The starting design was an antibody Fv modelled against a Microbacterium DNA mismatch repair protein. All structures and outcomes here were computed, so "better" and "worse" reflect predictions about the interface rather than measured affinities.

Target: MITMDTPELPALAWARVQVVGRGRWRVTDRSGRVLGHVHRVATDRGWRYAAERFHLASRSFRRLGEFWTPDEALECLRYQR

Starting design: VH: QVQLQESGGGLVQPRGSLKLSCAASGFTFSLKTMNWVRQAPGKGLEWVARIYGFTDEQATYYADSVRDRFTISRDDSQSMLYLQMNNLKTEDTGIYYCVRLLNVSDGDYWGQGTTLTVSS VL: DIQLTQSPSSLAVSAGEKVTMNCKSSQNLLNSAFGKNYLAWYRQKPGQSPKLLIYWASTRASGVPDRFTGSGSGTDFTLTISSVQAEDLAVYYCKQWEQYITFGGGTKLEIK

In silico complex, binder last:
């Protein structure tokens, strides 16, 4: 009861989020397709969150940008190709 | 439907303390960054503090005017947001809003506010 | 920190008239990673909490009437109400969230 069970991987209306490493989260759409990652990045001014788009054809991630909150990185993945 | 309901405001003397609470429902609270925003009487809005969602560290950030005096915290199991306010000053007087600020079509929600008065 | 300066501080118009108010940012609010301006507009009616009107500078929030239009990019932004109604009596705030969160000082709209 204690520890966490992370509350089952968080579910958003449009995606699921899974912890895949320290400071790294995988984002999949409701059909199970990998959209990308959110990655916590240290900066001189504190933590930022990078949004990384997964490109199936190359099987690689490309950084879309950095945001001050993880919520904004998720929004970037939701609305940006 | 998202609901945010603040409580715990009141009358406090300078250098006193008070803890505000906010009950959240209608969304996955643990995933959402939460904020406190205040409004002094007859004045504009001032962001006070932020606490990140996600299970990773829940980093906190504060406006300079409240740093080292206020502590934002959350209890994700109960979907509660808190603001512990210490060493209160008369300029801390105002309405305090519990806010989810995602700034997109389905993300921005404000509570009704709770009033803090700091007066001798 | 990013400062937001709103003008005018107050204005009064008759119902049906067009109103324009401005918000100027001390720094560029166009987020290069997302391609959006991180500026929002809020309406706060007397005795109520603020309500989101516009986000990303020009996108109306759900349920907001067509008479509200946001425009501008970078550092200069405008909220326009094309035909003011009595219920638009309020204070209007701009907000940025490109770096933390900052609100403008507000523009008070009165209906003659």
């Amino acid at each position: 009861m204690i520890t966490m069970d992370t509350p089952e991987l968080p579910a958003l209306a449009w995606a699921r989020v899974q912890v895949v490493g320290r400071g790294r989260w995988r984002v999949t759409d409701r059909s199970g397709r990998v959209l990308g990652h959110v990655h916590r990045v240290a900066t001189d001014r504190g933590w930022r969150y990078a949004a990384e788009r997964f490109h199936l054809a190359s099987r690689s991630f490309r950084r879309l940008g950095e945001f001050w909150t993880p919520d904004e990185a998720l929004e970037c993945l939701r609305y940006q190709r | 439907q998202v609901q945010l309901q603040e409580s715990g405001g009141g009358l406090v003397q300078p250098r006193g303390s008070l803890k505000l609470s906010c009950a959240a429902s209608g969304f996955t609270f643990s995933l959402k960054t939460m904020n406190w925003v205040r409004q002094a009487p007859g004045k504009g809005l001032e962001w006070v503090a932020r606490i990140y969602g996600f299970t990773d560290e829940q980093a906190t950030y504060y406006a300079d005017s409240v740093r080292d005096r206020f502590t934002i915290s959350r209890d994700d199991s109960q979907s509660m947001l808190y603001l512990q306010m210490n060493n209160l000053k008369t300029e801390d007087t105002g309405i305090y809003y519990c806010v989810r600020l995602l700034n997109v079509s389905d993300g921005d929600y404000w509570g009704q506010g709770t009033t803090l008065t700091v007066s001798s | 920190d990013i400062q937001l300066t709103q003008s005018p501080s107050s204005l009064a118009v008759s119902a049906g008239e067009k109103v324009t108010m401005n918000c100027k940012s001390s720094q560029n609010l166009l987020n290069s990673a997302f391609g959006k301006n991180y500026l929002a507009w809020y309406r706060q009616k007397p005795g109520q909490s603020p309500k989101l009107l516009i986000y990303w500078a020009s996108t109306r929030a759900s349920g907001v009437p067509d008479r509200f239009t946001g425009s501008g990019s970078g550092t200069d932004f405008t909220l326009t109400i094309s035909s003011v109604q009595a219920e638009d009596l309020a204070v209007y705030y701009c907000k940025q969230w490109e770096q933390y969160i900052t609100f403008g000082g507000g523009t008070k709209l009165e209906i003659k």

Numbering runs sequentially along each chain, not by an antibody scheme. Binder residues are marked heavy or light, and unmarked residues are the target's.

The Fv sat over the target's helix that begins at Pro70. Heavy CDR-H1 reached Pro10, Leu12 and Asp71, CDR-H2 covered Trp25, Tyr49 and Pro70, and CDR-H3 lay beside Glu75. The light chain met Phe67, Trp68 and Glu72. Each variant was built on the best design so far, called the parent.

## Variant 1

Heavy L31F and light E98D were combined. Heavy Leu31 (CDR-H1) had rested on Pro10 and Leu12, and the backbone of light Glu98 (CDR-L3) had hydrogen-bonded to Trp68. In predicted binding, the advantage went to the parent. The variant could not be placed reliably, leaving it open whether the larger ring or the shorter acid was responsible.

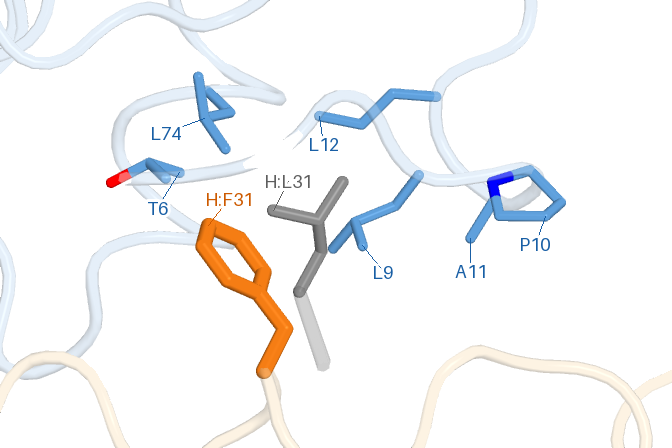
Heavy L31F near Pro10 and Leu12, with the old side chain gray, the new one orange and target residues blue. These views use one predicted model apiece and draw its polar contacts as dashes; the text counts only contacts that most of the models share.

## Variant 2

Heavy V104S was paired with light F34K. Heavy Val104 (CDR-H3) had lain against Glu75, and light Phe34 (CDR-L1) against Phe67, Cys76 and Gln80. Predicted affinity was compromised. No dependable pose emerged, but both substitutions put polar groups in place of nonpolar contacts, a plausible cost.

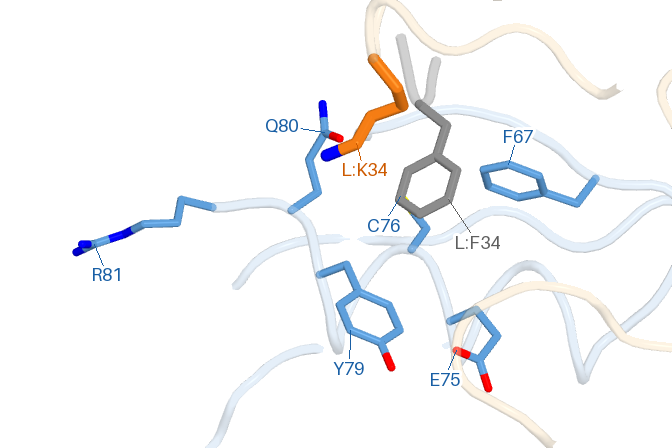
Light F34K, overlaid on the parent's pose, near Phe67, Cys76 and Gln80.

## Variant 3

Heavy L31F alone replaced the leucine that met Pro10 and Leu12. This form was predicted to grip the target more tightly and became the parent. The ring kept those contacts and added Leu9, Val17 and Leu74, probably filling a hydrophobic patch that leucine only partly covered. Elsewhere, heavy Thr28 reached Leu12 and light Tyr38 hydrogen-bonded to Glu72. This pointed to light E98D as the liability in variant 1.

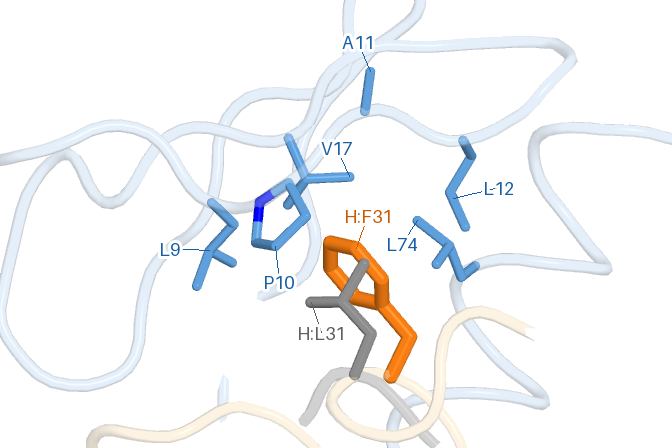
Heavy L31F among Leu9, Pro10, Leu12, Val17 and Leu74.

## Variant 4

The substitutions were heavy S30W/F54Y/N103V. Heavy Ser30 had grazed Pro10, heavy Phe54 (CDR-H2) had sat against Trp25, Pro70 and Leu74, and heavy Asn103 had no lasting contact. Modelled affinity seemed far lower than the parent's, and the pose was uncertain. A bulky indole or a hydroxyl in the nonpolar patch may have fitted poorly, but neither was tested alone.

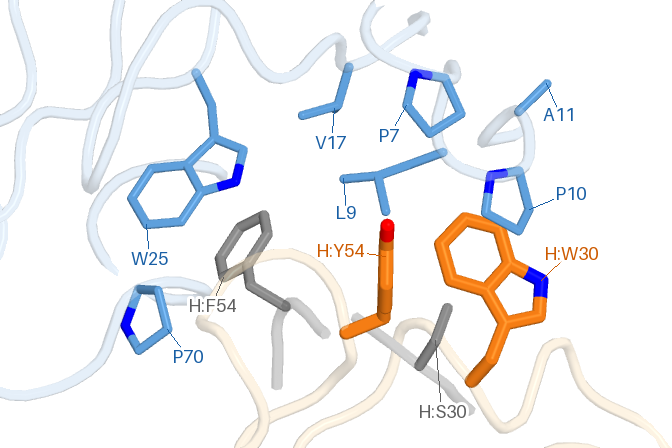
Heavy S30W/F54Y, overlaid on the parent's pose, near Pro10, Trp25 and Pro70.

## Variant 5

Heavy T55W came with light Y38H. Heavy Thr55 had only brushed Leu9, while light Tyr38 had hydrogen-bonded to Glu72. Together they appeared binding-neutral in the prediction, and the parent stayed. The tryptophan reached Val17, Trp25, Val38, Pro70 and Leu74, but heavy Phe54 lost Trp25 and Pro70, and the histidine made no steady contact. Gains and losses may have cancelled.

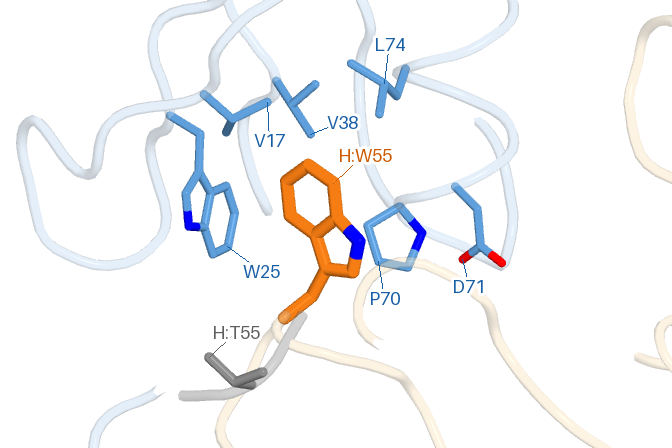
Heavy T55W near Val17, Trp25, Val38 and Leu74, with the parent overlaid on the new pose.

## Variant 6

Heavy T33Y/F54L altered the threonine that touched Thr69 and hydrogen-bonded to Asp71, and the ring beside Trp25, Pro70 and Leu74. The variant was predicted to bind far worse and had no trustworthy pose. Tyrosine may have crowded the start of the helix, or leucine may have covered too little of the patch.

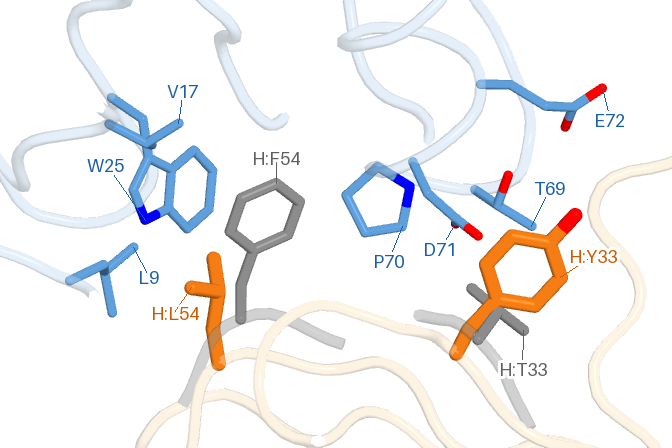
Heavy T33Y/F54L, overlaid on the parent's pose, near Trp25, Thr69, Pro70 and Asp71.

## Variant 7

Heavy T33P was joined by light E98F. Heavy Thr33 had bonded to Asp71 through both backbone and side chain, and light Glu98 to Trp68 through its backbone. Computed binding favored the parent by a wide margin, and the variant's placement was unresolved. Proline has neither a backbone NH nor a hydroxyl to offer Asp71, a likely cost, though the phenylalanine may have contributed.

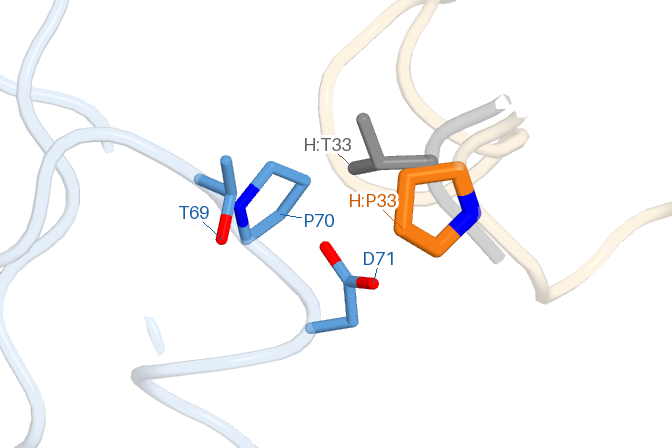
Heavy T33P, overlaid on the parent's pose, near Thr69, Pro70 and Asp71.

## Variant 8

Heavy T55I alone replaced the threonine that skimmed Leu9. Predicted affinity was reduced. Isoleucine met Val17, Trp25 and Pro70, and its backbone bonded to Trp25. However, heavy Thr28 lost Leu12, heavy Phe31 lost Leu9, and heavy Lys32 lost a salt bridge to Glu75. As with tryptophan, added bulk here seemed to come at the expense of neighbouring contacts.

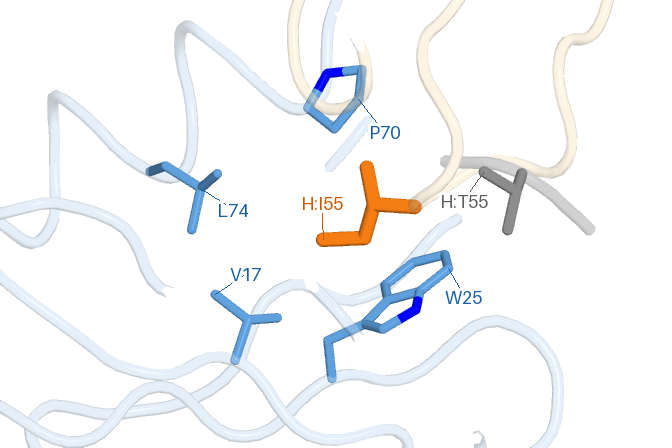
Heavy T55I near Val17, Trp25 and Pro70, with the parent overlaid on the new pose.

## Variant 9

Heavy Y52D/N103T was combined with light E98V. Heavy Tyr52 (CDR-H2) had contacted Tyr49, Trp68, Thr69 and Pro70 and bonded to the Trp68 backbone. Heavy Asn103 had no stable partner, and light Glu98 had its backbone bond to Trp68. This form was modelled to grip more tightly and was carried forward.

The aspartate touched only Pro70, but heavy Arg50 took over the bond to the Trp68 backbone. The threonine met Glu75, and the valine kept the light-chain backbone bond. Removing the tyrosine may have made room for the arginine, though no single substitution could be credited.

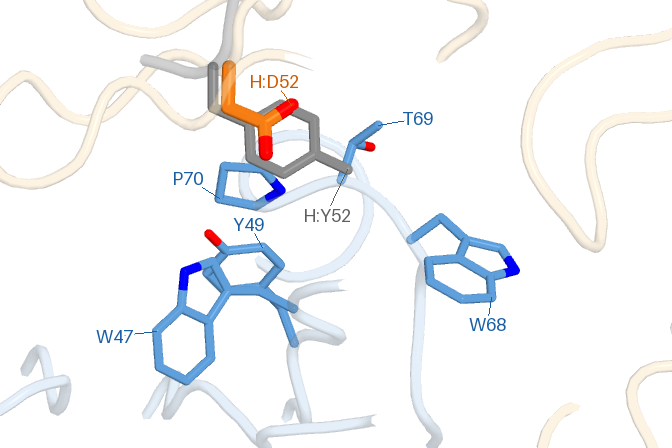
Heavy Y52D near Tyr49, Trp68 and Pro70.

## Variant 10

Heavy D52S/V104L changed the aspartate against Pro70 and the valine against Glu75. Affinity seemed higher in the model, making this the new parent. Serine still touched Pro70, while leucine added Cys76 and a backbone hydrogen bond to Glu75. Its longer reach along the helix may have outweighed the lost bonds from heavy Arg50 to Trp68 and heavy Ser105 to Glu75, but it was not tested separately.

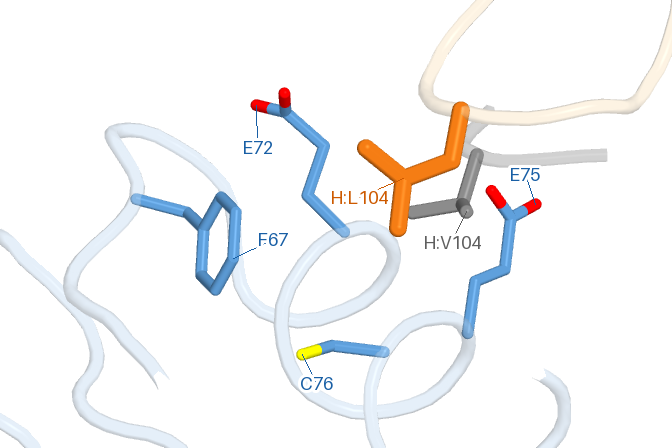
Heavy V104L near Phe67, Glu72, Glu75 and Cys76.

## Variant 11

Heavy Q58Y replaced a CDR-H2 glutamine with no persistent target contact. Taken on its own, it was predicted to disfavor binding strongly. The pose became unreliable, and the contacts did not explain why. An effect on the loop's shape was one possibility.

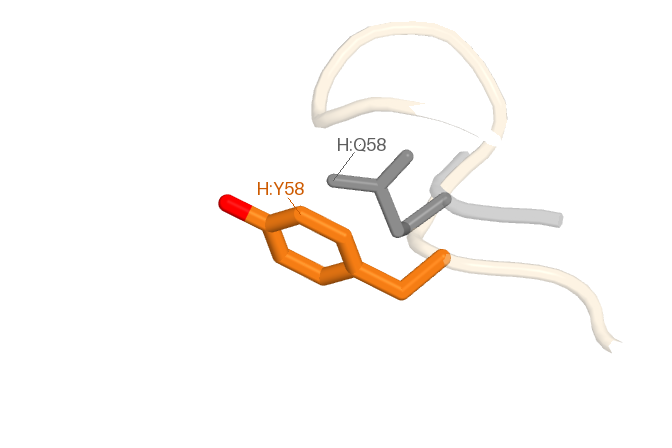
Heavy Q58Y, with no target residue close enough to be drawn.

## Variant 12

In heavy S52D/D56P, the original serine had touched Pro70. Heavy Asp56 had bonded to the Gly23 backbone, leaned on Trp25 and formed a salt bridge with Arg40. The variant was predicted to bind better and became the parent.

Heavy Asp52 hydrogen-bonded to Tyr49, heavy Pro56 met Val19, and heavy Arg50 regained its bond to Trp68. Heavy Glu57 now engaged Gly23, Trp25 and Arg40. Proline may have set the loop so that this neighbouring acid could fill the old aspartate's role, though the two substitutions were not separated.

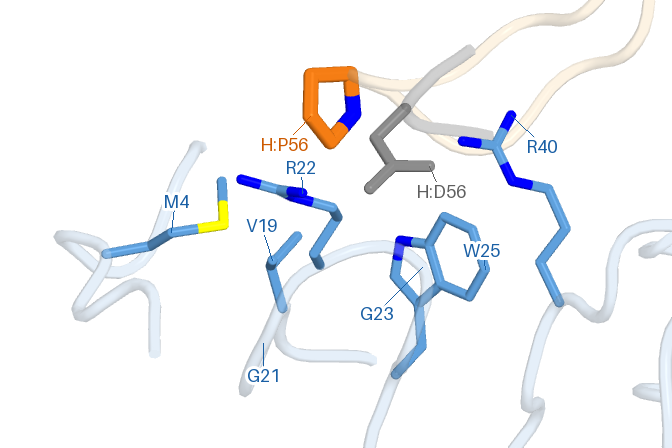
Heavy D56P near Val19, Gly23, Trp25 and Arg40.

## Variant 13

Heavy K32Y was paired with light Y100F. Heavy Lys32 had lain against Asp71 and formed a salt bridge with Glu75, and light Tyr100 had bonded to the Arg45 backbone. The parent held a large advantage in predicted binding. Both new rings made contact, with Asp71 and Arg45 respectively, but both polar interactions disappeared, and heavy Phe31 lost Leu9 and Val17. Packing apparently could not replace the charge and the hydroxyl.

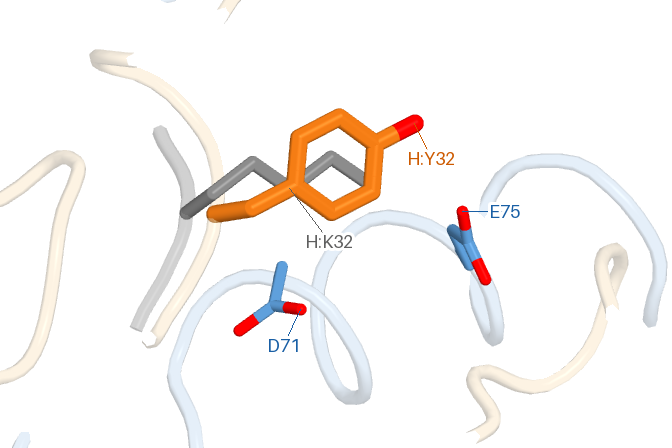
Heavy K32Y beside Asp71 and Glu75.

## Variant 14

Heavy T55I/E57P altered two CDR-H2 residues. Heavy Thr55 had touched Leu9 and bonded to Trp25 through its backbone, while heavy Glu57 had held Gly23, Trp25 and Arg40. Computed affinity was severely compromised. Isoleucine contacted Leu9, Val19 and Trp25 without the backbone bond, and proline made only a backbone bond to Arg40. Losing the salt bridge probably added to the cost of isoleucine.

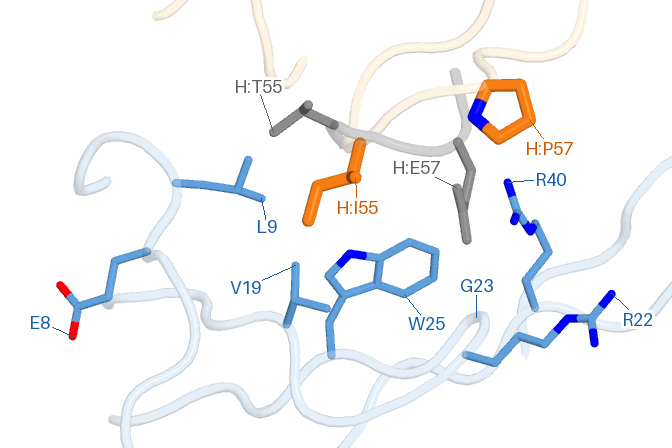
Heavy T55I/E57P near Leu9, Val19, Trp25 and Arg40.

## Variant 15

Heavy K32Y/G53S/T55I changed the lysine at Asp71 and Glu75, a glycine grazing Pro70, and the threonine at Leu9 and Trp25. This form was expected to grip far less tightly. Tyrosine and serine made only glancing contacts, isoleucine kept just Trp25, and heavy Glu57 left Gly23. Polar anchors in both loops seemed to have been given up for little return.

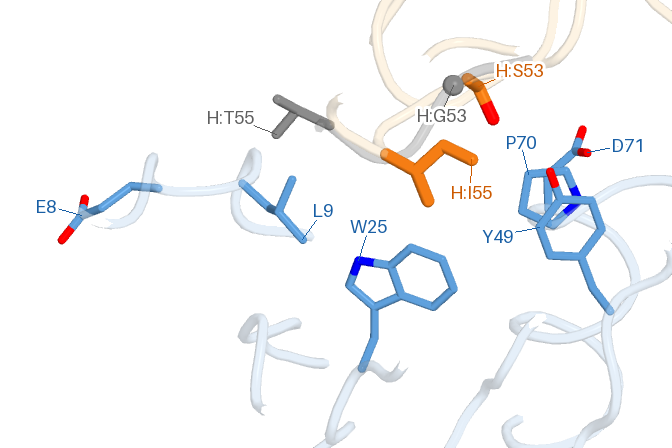
Heavy G53S/T55I near Trp25, Pro70 and Asp71.

## Variant 16

Heavy K32Y/T55I replaced the same lysine and threonine, with their links to Glu75 and Trp25, but retained the glycine. Predicted affinity was far below the parent's, so G53S was not needed for such a drop. Tyrosine only skimmed Asp71 and Glu75, isoleucine met Trp25 and Pro70, and heavy Phe31 traded Leu9 and Pro10 for the two acids. That shift probably weakened its hydrophobic hold.

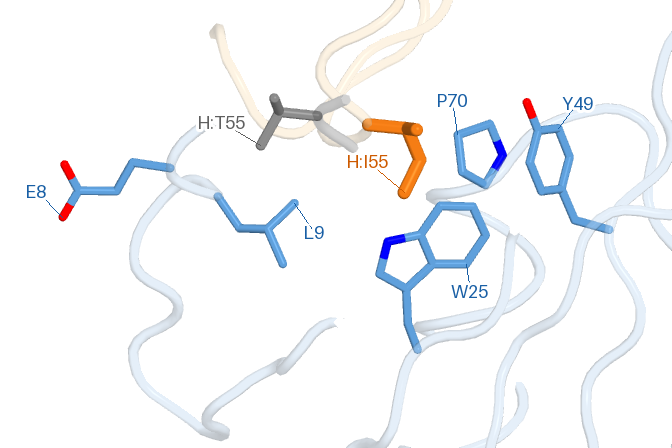
Heavy T55I near Leu9, Trp25 and Pro70.

## Variant 17

Heavy T55I/E57P/D106E changed the threonine bonded to Trp25, the glutamate paired with Arg40, and a CDR-H3 aspartate with no steady contact. As a set, they appeared strongly unfavorable for modelled binding. The Trp25 bond and Arg40 salt bridge were again lost, and heavy Glu106 approached Glu75. The like charges may have repelled, although variant 14 had dropped sharply without them.

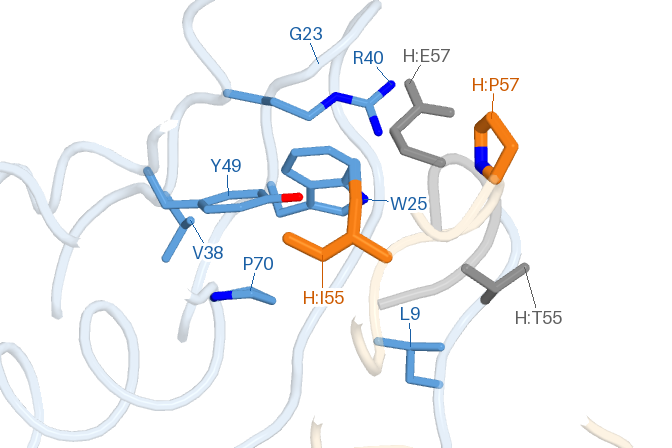
Heavy T55I/E57P near Gly23, Trp25 and Arg40.

## Variant 18

Heavy L104E came with light V98F. Heavy Leu104 had nestled among Phe67, Glu72, Glu75 and Cys76, and light Val98 had rested on Trp68. The variant was predicted to bind worse. Both backbone bonds survived, but glutamate touched only Glu75 and phenylalanine no longer lay against Trp68. The heavy Lys32 salt bridge and light Tyr38 hydrogen bond also went. An acid was probably ill suited to a spot flanked by glutamates, though it was not tested alone.

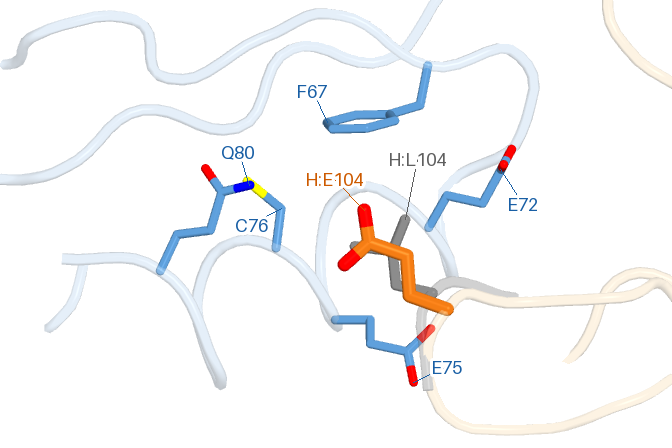
Heavy L104E near Phe67, Glu72, Glu75 and Cys76.

## What the predictions favored

Variant 12 was the best design overall, with a confidently modelled interface and far better predicted binding than the start. It carried heavy L31F/Y52D/D56P/N103T/V104L and light E98V.

Final design: VH: QVQLQESGGGLVQPRGSLKLSCAASGFTFSFKTMNWVRQAPGKGLEWVARIDGFTPEQATYYADSVRDRFTISRDDSQSMLYLQMNNLKTEDTGIYYCVRLLTLSDGDYWGQGTTLTVSS VL: DIQLTQSPSSLAVSAGEKVTMNCKSSQNLLNSAFGKNYLAWYRQKPGQSPKLLIYWASTRASGVPDRFTGSGSGTDFTLTISSVQAEDLAVYYCKQWVQYITFGGGTKLEIK

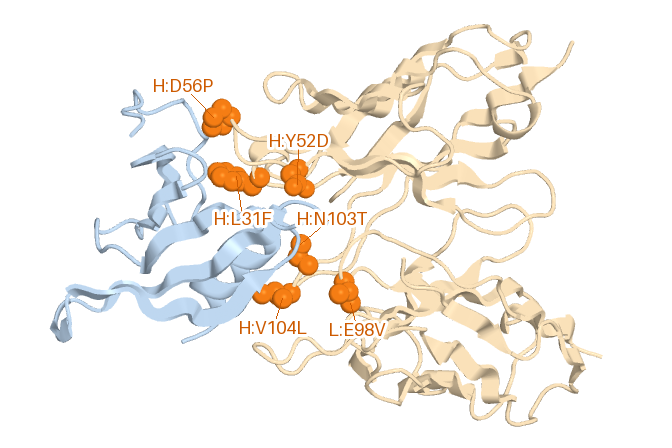
The final complex, with the target pale blue, the binder pale orange and side chains that differ from the start as orange spheres.

The predictions favored aromatic cover for the patch formed by Leu9, Pro10, Leu12, Val17, Trp25, Pro70 and Leu74. Heavy Phe31 and Phe54 supplied it, and L31F was the only gain traced to a single substitution. Nonpolar side chains also suited Phe67 and Cys76, met by heavy Leu104 with light Phe34 alongside, and Trp68, met by light Val98.

Around that packing, the favored design matched the target's polar groups: heavy Lys32 to Glu75, heavy Glu57 to Arg40, heavy Thr33 to Asp71, light Tyr38 to Glu72 and light Tyr100 to the Arg45 backbone. It had a small polar residue at heavy 52 and proline at heavy 56. Support for these choices came from contacts and combined substitutions.

The predictions argued against isoleucine at heavy 55, tyrosine at heavy 58 and aspartate at light 98. More tentatively, they disfavored replacing heavy Thr33 or Phe54, removing either salt bridge, and bringing new acids close to Glu72 and Glu75.